The binder covers a largely helical surface of a DUF434 domain-containing protein, where aromatic and aliphatic side chains lie among charged ones.

Target sequence: MIDGALRLDGNPGGRISVQGGEVLPDARTHRGPGPQDGELFGEAARPRLATAVAEFSWLLSRGYAQPSALKLVGDRHRLVERQRGALLRCACSDAALAGRRSRRLDVGSIRGRSIRIDGFNLVLTLESALGGGVVLGARDGCFRDLASVHGTYRKVDETRPALELAARRLAAWGIGPRTWLLDAPVSNSGRLAALLRDIDPDGRVEVVPDPDRLLILPGDPVATADSGILDRCGPWLNLARALIESETPGAFIVELG

The starting design is a 63-residue minibinder: MTKEENIKYAFTMIEIVIEEIIPLVKDYIKNGGKGFKKFKKQLKFYIKFLKDLIKEFIEIIKE

The predicted pose of the binder on its target:
């Protein structure tokens, strides 16, 4: 159970206070759904969104410019910006799909091997899964969060459980030494690194200027769902999906691909 | 993707563009021609897309 959820959910009438009208919000927050996500990504919306992902992917495969293709498909299906963002995270050209598939490793095939982890990418997706936020199932099979993180990472109630889940399952699957790469320019990366070192003592945590640049170089398999990395890296693991399917049966998974 | 699947998608995209153009023009006429600049911009986008898609469709059929 996520400790902070009790405080937030237990506040009757939302932000009402009987103590002279002052509300003292909890400094901790959740990586939960947007206010309209139940409607925007619920069961009724999903067939249209999946169709849109396929149409957008076809246009990308034929070489149409991404902004023009997204506008056409988005306009056709009357999509709002948050749904168009989901299309961007889920669609890819046939060529990109084939390339990603050809280099993907199965988690079961890498027992004992060292891996490199795109730290914020994994952590944000796991936090979203635990917090009830939208987790998109993309065309390439990856799970991707729809969280709006703009260069500042904020620790949330889901952070510690997400790290514990990952560390526990990596150990249980027999994954060898892992290197977590965190973006130095992201605010609070040092705080996340310290927490991660405490939770995953068998892992190595590096805070570096540009993890993407390192992850595309030859080396140990890469765990990420970042499409830019996936199109340029070597062997890779669909780790977020494997963890979520194994450990978070209540996640708000929206399969669009 | 097979030739048949590409033909289907190309035709579907052509249909989509036509289905966007029709109400765009109807709404402009119904509103007495107000907002010509916005209408022109939207129409040009769809017309260009339609031209590109028709060329694409012809290329796929020739394969």
């Amino acid at each position: 159970m996520i400790d902070g959820a009790l405080r937030l959910d237990g506040n009757p009438g939302g932000r009402i206070s009987v103590q002279g009208g002052e509300v003292l919000p909890d400094a901790r927050t959740h990586r939960g759904p947007g206010p309209q996500d139940g409607e925007l990504f619920g069961e009724a919306a999903r067939p249209r969104l999946a169709t849109a992902v396929a149409e957008f992917s076809w246009l990308l495969s034929r070489g149409y410019a991404q902004p023009s293709a997204l506008k056409l498909v988005g306009d056709r299906h009357r999509l709002v910006e948050r749904q168009r963002g989901a299309l961007l995270r889920c669609a890819c050209s046939d060529a990109a799909l084939a390339g990603r598939r050809s280099r993907r490793l199965d988690v079961g095939s890498i027992r004992g091997r060292s891996i490199r982890i795109d730290g914020f990418n994994l952590v944000l997706t796991l936090e979203s899964a635990l917090g009830g936020g939208v987790v998109l199932g993309a065309r390439d099979g990856c799970f991707r969060d729809l969280a709006s993180v703009h260069g500042t990472y904020r620790k949330v109630d889901e952070t510690r459980p997400a790290l514990e889940l990952a560390a526990r399952r990596l150990a249980a699957w027999g994954i060898g030494p892992r290197t977590w790469l965190l973006d130095a320019p992201v605010s609070n990366s040092g705080r996340l690194a310290a927490l991660l070192r405490d939770i995953d003592p068998d892992g190595r945590v590096e805070v570096v200027p540009d993890p993407d640049r390192l992850l595309i170089l030859p080396g140990d398999p890469v765990a990420t769902a970042d499409s830019g990395i996936l199109d340029r890296c070597g062997p890779w693991l669909n780790l977020a999906r494997a963890l979520i399917e194994s450990e978070t049966p209540g996640a708000f998974i929206v399969e669009l691909g | 993707m097979t030739k048949e699947e590409n033909i289907k998608y190309a035709f579907t995209m052509i249909e989509i563009v036509i289905e966007e153009i029709i109400p765009l023009v109807k709404d402009y006429i119904k509103n007495g021609g107000k907002g010509f600049k916005k209408f022109k911009k939207q129409l040009k986008f769809y017309i260009k897309f339609l031209k590109d898609l028709i060329k694409e469709f012809i290329e796929i059929i020739k394969e």

On the target, Trp58, Leu59, Tyr64 and Leu72 offer nonpolar surface, while Glu55, Arg62, Ser68, Lys71, Asp75, Arg76 and Arg78 offer polar partners. Tyr64 and Arg78 lie in loops, the rest in helices. The binder meets them with two helices. All structures and mutational effects described here are computational predictions, not measurements. Each trial is compared with the working design, the best so far, which is initially the starting design.

The first trial, Tyr9Met, replaces a ring on the binder's first helix that rests against the target's Ala54, Glu55 and Trp58. Predicted binding is essentially unchanged, and the mutation is not kept. Methionine retains only Trp58, which suggests that the ring's other contacts are dispensable.

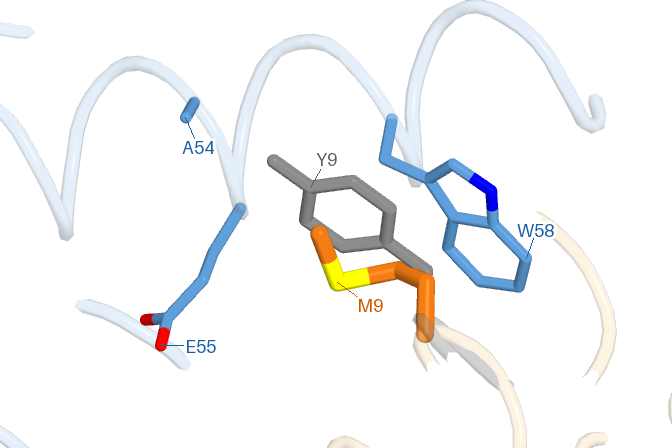
Tyr9Met beside Ala54, Glu55 and Trp58, with the old side chain in gray, the new one in orange and target residues in blue. Here and below, any dashes link polar atoms that lie close in one sampled model; the text counts only contacts that most of the models share.

One turn along, Met13Leu alters a side chain lying against the target's Glu55, Trp58 and Leu59. The mutation is predicted to impair binding. Leucine reaches the same residues, so the contacts do not explain the loss; its branched shape may fit less well than flexible methionine.

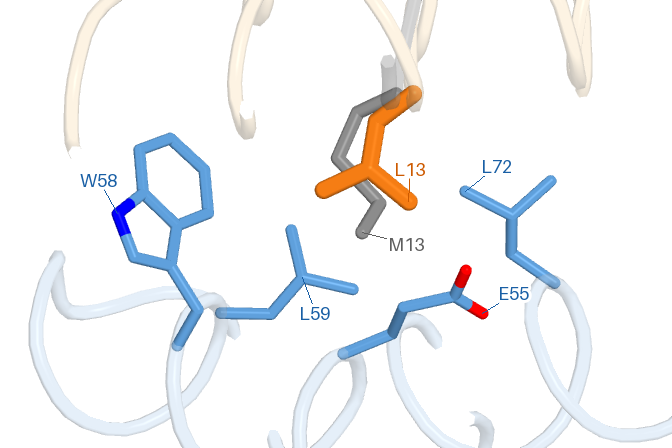
Met13Leu with the target's Glu55, Trp58, Leu59 and Leu72.

Glu20Asn removes the first-helix carboxylate that forms a salt bridge with the target's Arg78. By the model, this variant is less likely to bind. The shorter, neutral asparagine only grazes Leu72, Asp75 and Arg76, and the lost charge pairing is the probable cause.

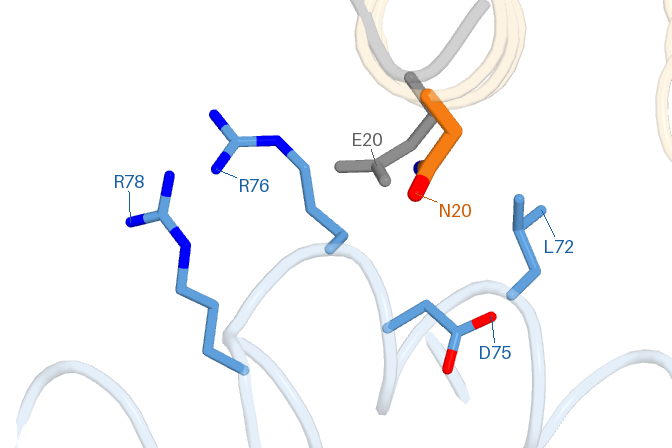
Glu20Asn with the target's Leu72, Asp75, Arg76 and Arg78.

The next trial combines Glu19Pro and Phe49Met. Glu19 pairs with the target's Arg76, and Phe49, on the second helix, nestles among Leu59, Tyr64, Ser68, Ala69 and Leu72. Predicted binding is impaired. Pro19 makes no lasting contact, Met49 keeps only Tyr64, and the binder's Tyr46 leaves Leu72. Proline may distort the helix as well as remove a salt bridge, but the two mutations cannot be separated here.

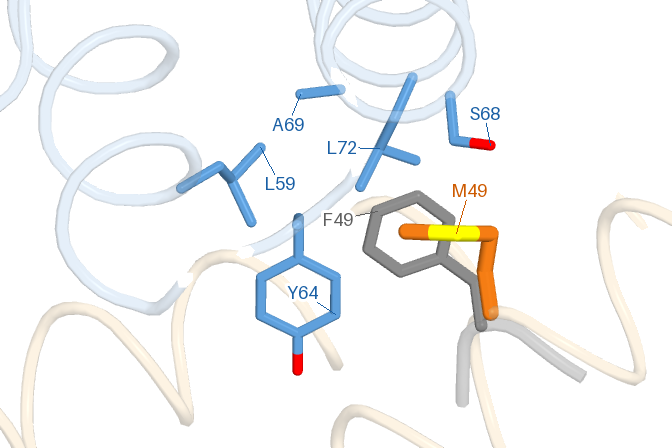
Phe49Met among the target's Leu59, Tyr64, Ser68, Ala69 and Leu72.

Tyr9Phe, at the ring beside the target's Ala54, Glu55 and Trp58, is paired with Glu63Asp, at the binder's terminal residue, which brushes Arg62. The model finds the pair less likely to bind. Phenylalanine preserves the tyrosine's contacts and aspartate has no stable partner, differences too small to explain the result clearly.

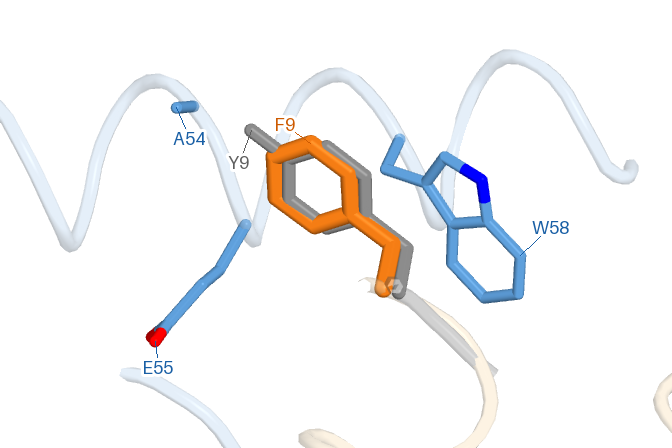
Tyr9Phe with the target's Ala54, Glu55 and Trp58.

Phe45Val and Glu56Ala shorten two second-helix side chains, the first lying against the target's Ser68 and Lys71, the second salt-bridged to Arg62. Together they are predicted to impair binding severely. Valine scarcely reaches Ser68 and alanine holds no contact. The binder's Glu20 also loses Arg78 and approaches the like-charged Asp75, while Tyr46 loses its hydrogen bond to Asp75. Removing both supports probably lets the binder shift.

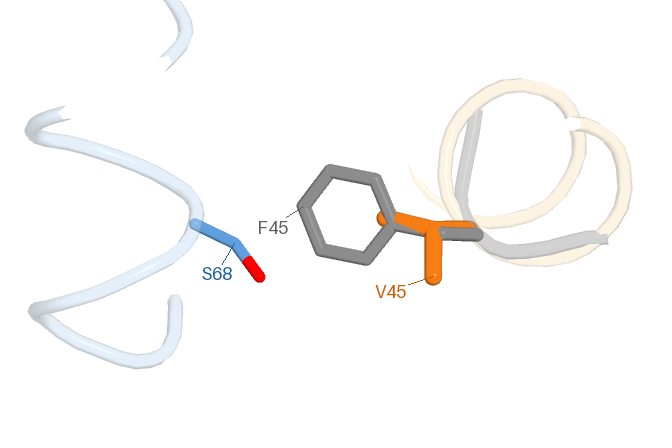
Phe45Val near the target's Ser68, with the old binder superposed on the new pose.

Asp52Thr changes a second-helix residue joined to the target's Tyr64 by a backbone hydrogen bond. The model sees no appreciable difference, and the working design stands. Threonine leans on Tyr64 instead, so packing may compensate for the missing bond.

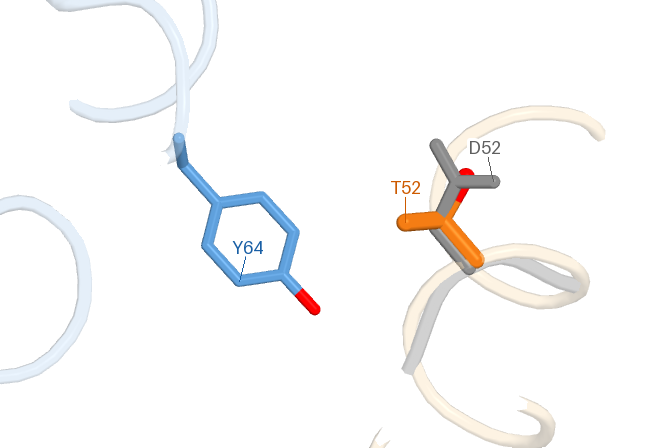
Asp52Thr beside the target's Tyr64.

Phe45Leu changes only the ring that covers the target's Ser68 and Lys71. Binding is predicted to suffer. Like valine, leucine makes only glancing contact with Ser68, suggesting that the position needs the reach and flat face of a ring.

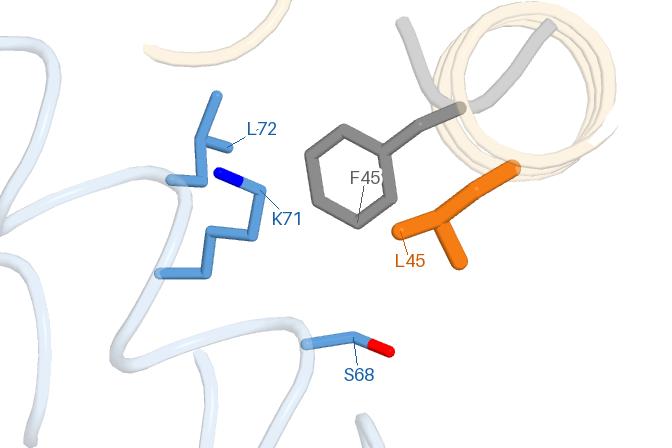
Phe45Leu with the target's Ser68, Lys71 and Leu72.

Its neighbour Tyr46, which rests on the target's Leu72 and hydrogen-bonds to Asp75, is the subject of Tyr46Lys. This variant is far less likely to bind, by the model. Although lysine could in principle pair with Asp75, it settles on no partner, and the binder's Glu20 loses Arg78. A mobile charge seems a poor substitute for a polar group held on a rigid ring.

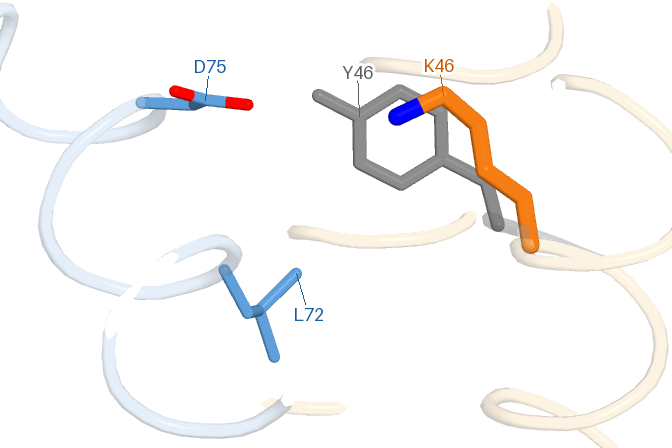
Tyr46Lys with the target's Leu72 and Asp75.

Glu19Asn and Leu53Tyr replace, respectively, the partner of the target's Arg76 and a second-helix leucine touching Tyr64. Predicted binding is greatly impaired. The model cannot place the variant reliably, so its contacts are unknown. Lost charge pairing, crowding by the larger tyrosine, or both could be responsible.

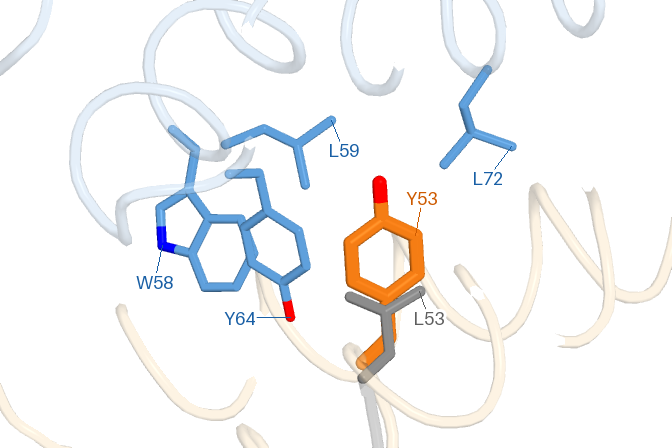
Leu53Tyr near the target's Trp58, Leu59, Tyr64 and Leu72, with the variant superposed on the earlier design's pose.

Tyr9Met and Met13Leu are then combined, at two positions that both contact the target's Glu55 and Trp58. The combination is predicted to impair binding. Met9 touches both residues, and Leu13 keeps the contacts of the methionine it replaces. Given the single-mutation trials, leucine is the likelier liability.

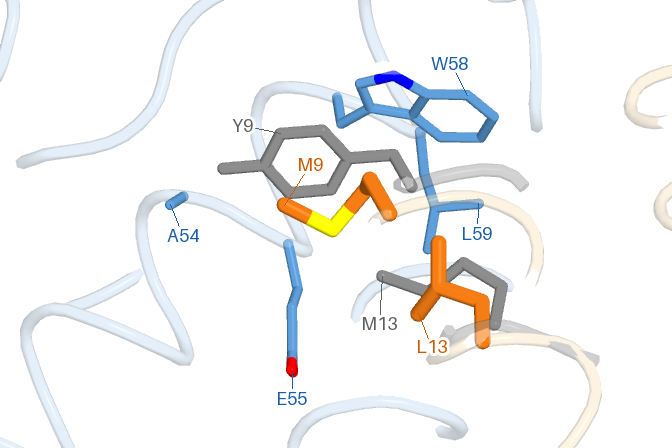
Met13Leu and Tyr9Met with the target's Ala54, Glu55, Trp58 and Leu59.

Phe49Lys substitutes the ring lying among the target's Leu59, Tyr64, Ser68, Ala69 and Leu72. The model judges binding much less likely. Lysine hydrogen-bonds to Ser68 but gives up the ring's packing, and the binder's Ile16 loses Leu72. This mostly nonpolar site probably accommodates a charge poorly.

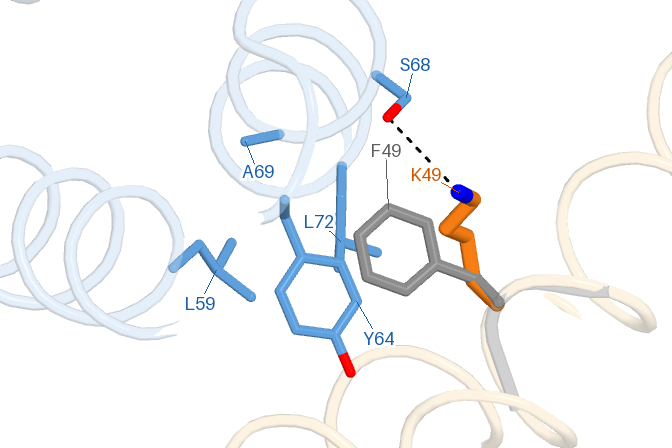
Phe49Lys among the target's Leu59, Tyr64, Ser68, Ala69 and Leu72.

Phe49Ile exchanges the same ring, with the same target neighbours, for an aliphatic side chain. It is predicted to impair binding, though less than lysine. Isoleucine retains Ser68 and Leu72 but misses Leu59, Tyr64 and Ala69. Hydrophobicity alone appears insufficient, perhaps because a short, β-branched residue cannot span the site.

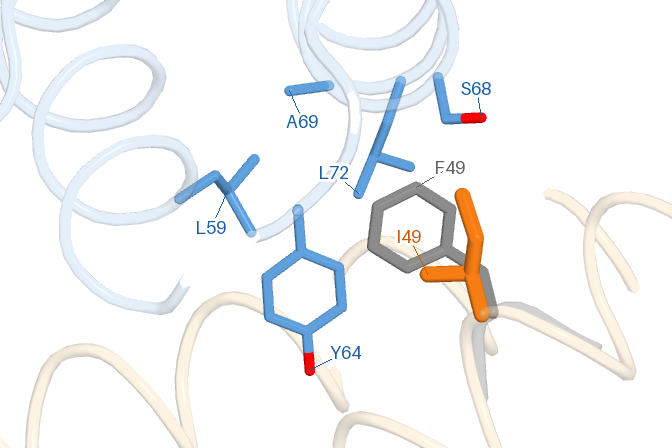
Phe49Ile among the target's Leu59, Tyr64, Ser68, Ala69 and Leu72.

Met13Asn and Phe49Val alter one residue on each helix, both touching the target's Leu59, with Met13 also on Trp58 and Phe49 on Tyr64 and Leu72. The predicted chance of binding falls sharply, and no dependable pose emerges. A polar residue and a small one together plausibly deplete the nonpolar core of the interface, although their shares are unknown.

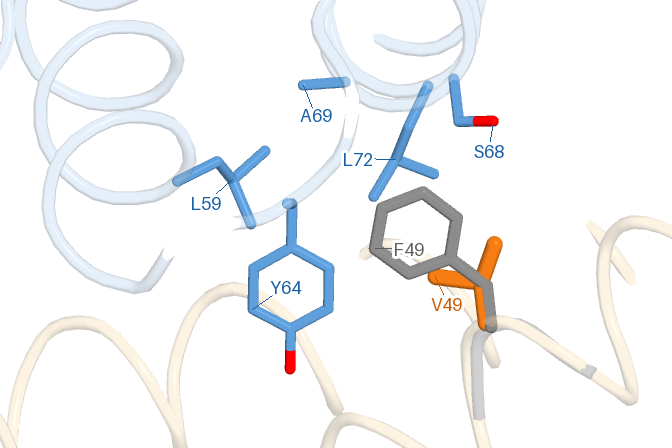
Phe49Val near the target's Leu59, Tyr64, Ser68, Ala69 and Leu72, with the variant superposed on the earlier design's pose.

Tyr9Met is next paired with Phe49Met, replacing the ring beside the target's Trp58 and the ring between Leu59, Tyr64 and Leu72. The pair is predicted to improve binding, and both mutations enter the working design. Met9 rests on Trp58, while Met49 bridges Tyr64 and Leu72. Elsewhere, the binder's Asp52 adds packing on Tyr64 and Glu63 forms a salt bridge with Arg62, but both also occur with Tyr9Met alone, which is neutral. The gain therefore seems to need Met49, whose unbranched chain may adapt well to the site, though it is never tested alone. Its earlier poor showing may reflect the accompanying proline.

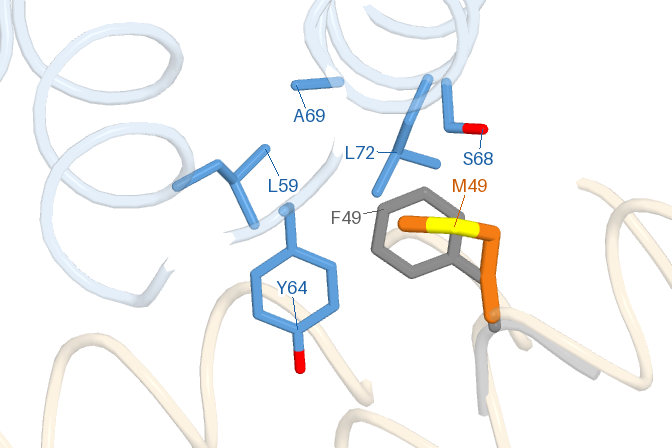
Phe49Met among the target's Leu59, Tyr64, Ser68, Ala69 and Leu72.

On this background, Asp52Met changes a residue that now both packs against the target's Tyr64 and makes a backbone hydrogen bond to it. Predicted binding stays about level, and Asp52 is retained. Methionine preserves both interactions, which, with the threonine result, suggests that side-chain identity matters little here.

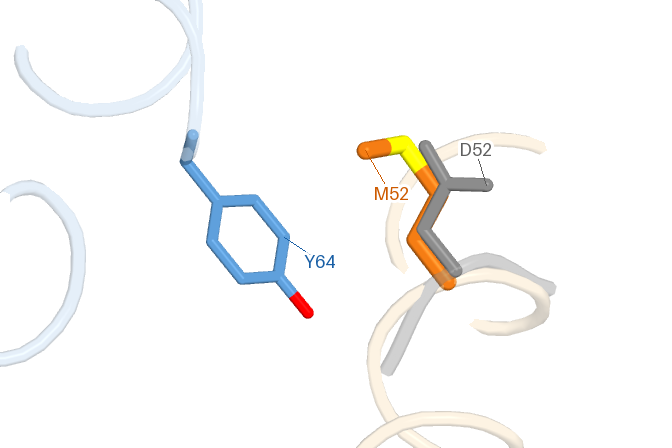
Asp52Met beside the target's Tyr64.

Tyr46Phe removes just the hydroxyl from the ring that contacts the target's Leu72 and Asp75. The change is predicted to impair binding severely. Phenylalanine cannot hydrogen-bond to Asp75 and only skims Leu72. The binder's Glu20, Gln42 and Ile60 also lose Arg78, Lys71 and Arg62, respectively, so the hydroxyl appears to help position the whole binder.

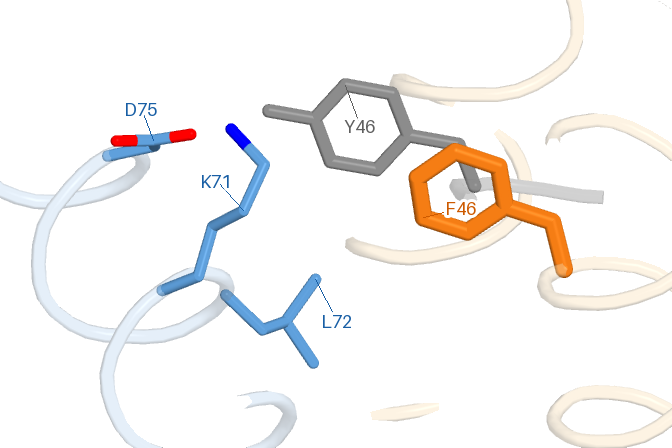
Tyr46Phe with the target's Lys71, Leu72 and Asp75.

Ile16Phe enlarges a first-helix residue that lies against the target's Leu72 and Arg76. By the model, the variant is more likely to bind, and it becomes the working design. The ring keeps both contacts and extends to Asp75, probably covering surface that isoleucine cannot reach. Its binder neighbours rearrange: Met13 moves from Trp58 and Leu59 to Leu72 and Arg76, Met9 gains Glu55, and Val17 leaves Leu72.

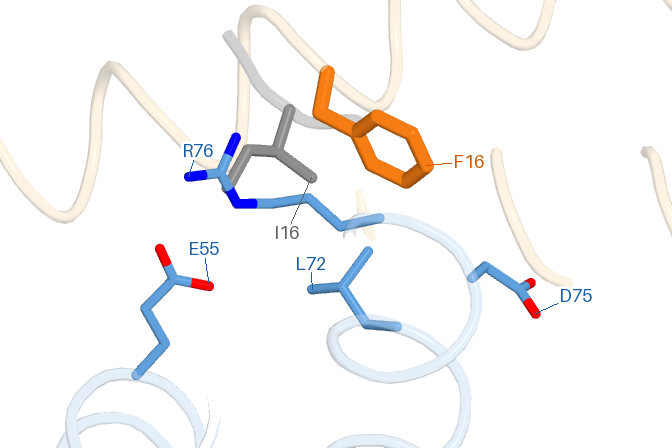
Ile16Phe with the target's Glu55, Leu72, Asp75 and Arg76.

The best design overall thus carries Tyr9Met, Ile16Phe and Phe49Met. Its interface is confidently modelled, and it is predicted to be far more likely to bind than the starting design.

Final sequence: MTKEENIKMAFTMIEFVIEEIIPLVKDYIKNGGKGFKKFKKQLKFYIKMLKDLIKEFIEIIKE

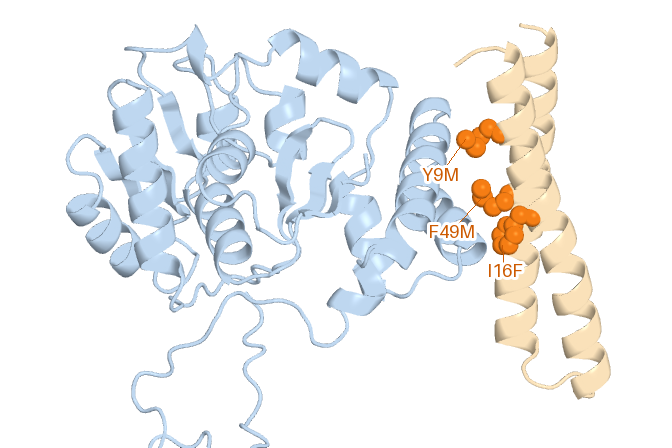
The final complex, with the target in pale blue, the binder in pale orange and side chains that differ from the start as orange spheres.

For this target, the predictions favor a nonpolar core around Leu72 and Tyr64, held in register by specific polar contacts. In the binder, that means phenylalanine at 16 and 45, methionine at 13, and a long, uncharged side chain at 49, best methionine when paired with Met9 on the target's Trp58. The clearest polar requirements are the hydroxyl of Tyr46 for the target's Asp75 and the carboxylate of Glu20 for Arg78. Glu56 and Glu63 complement Arg62, although neither is tested alone. Position 52 is tolerant, and position 9 accepts tyrosine or methionine. The predictions disfavor lysine or phenylalanine at 46, charged or short β-branched residues at 49, smaller aliphatic residues at 45, leucine at 13 and loss of the charge at 20. Proline or asparagine at 19 and tyrosine at 53 also warrant caution, though the evidence against them comes only from paired mutations.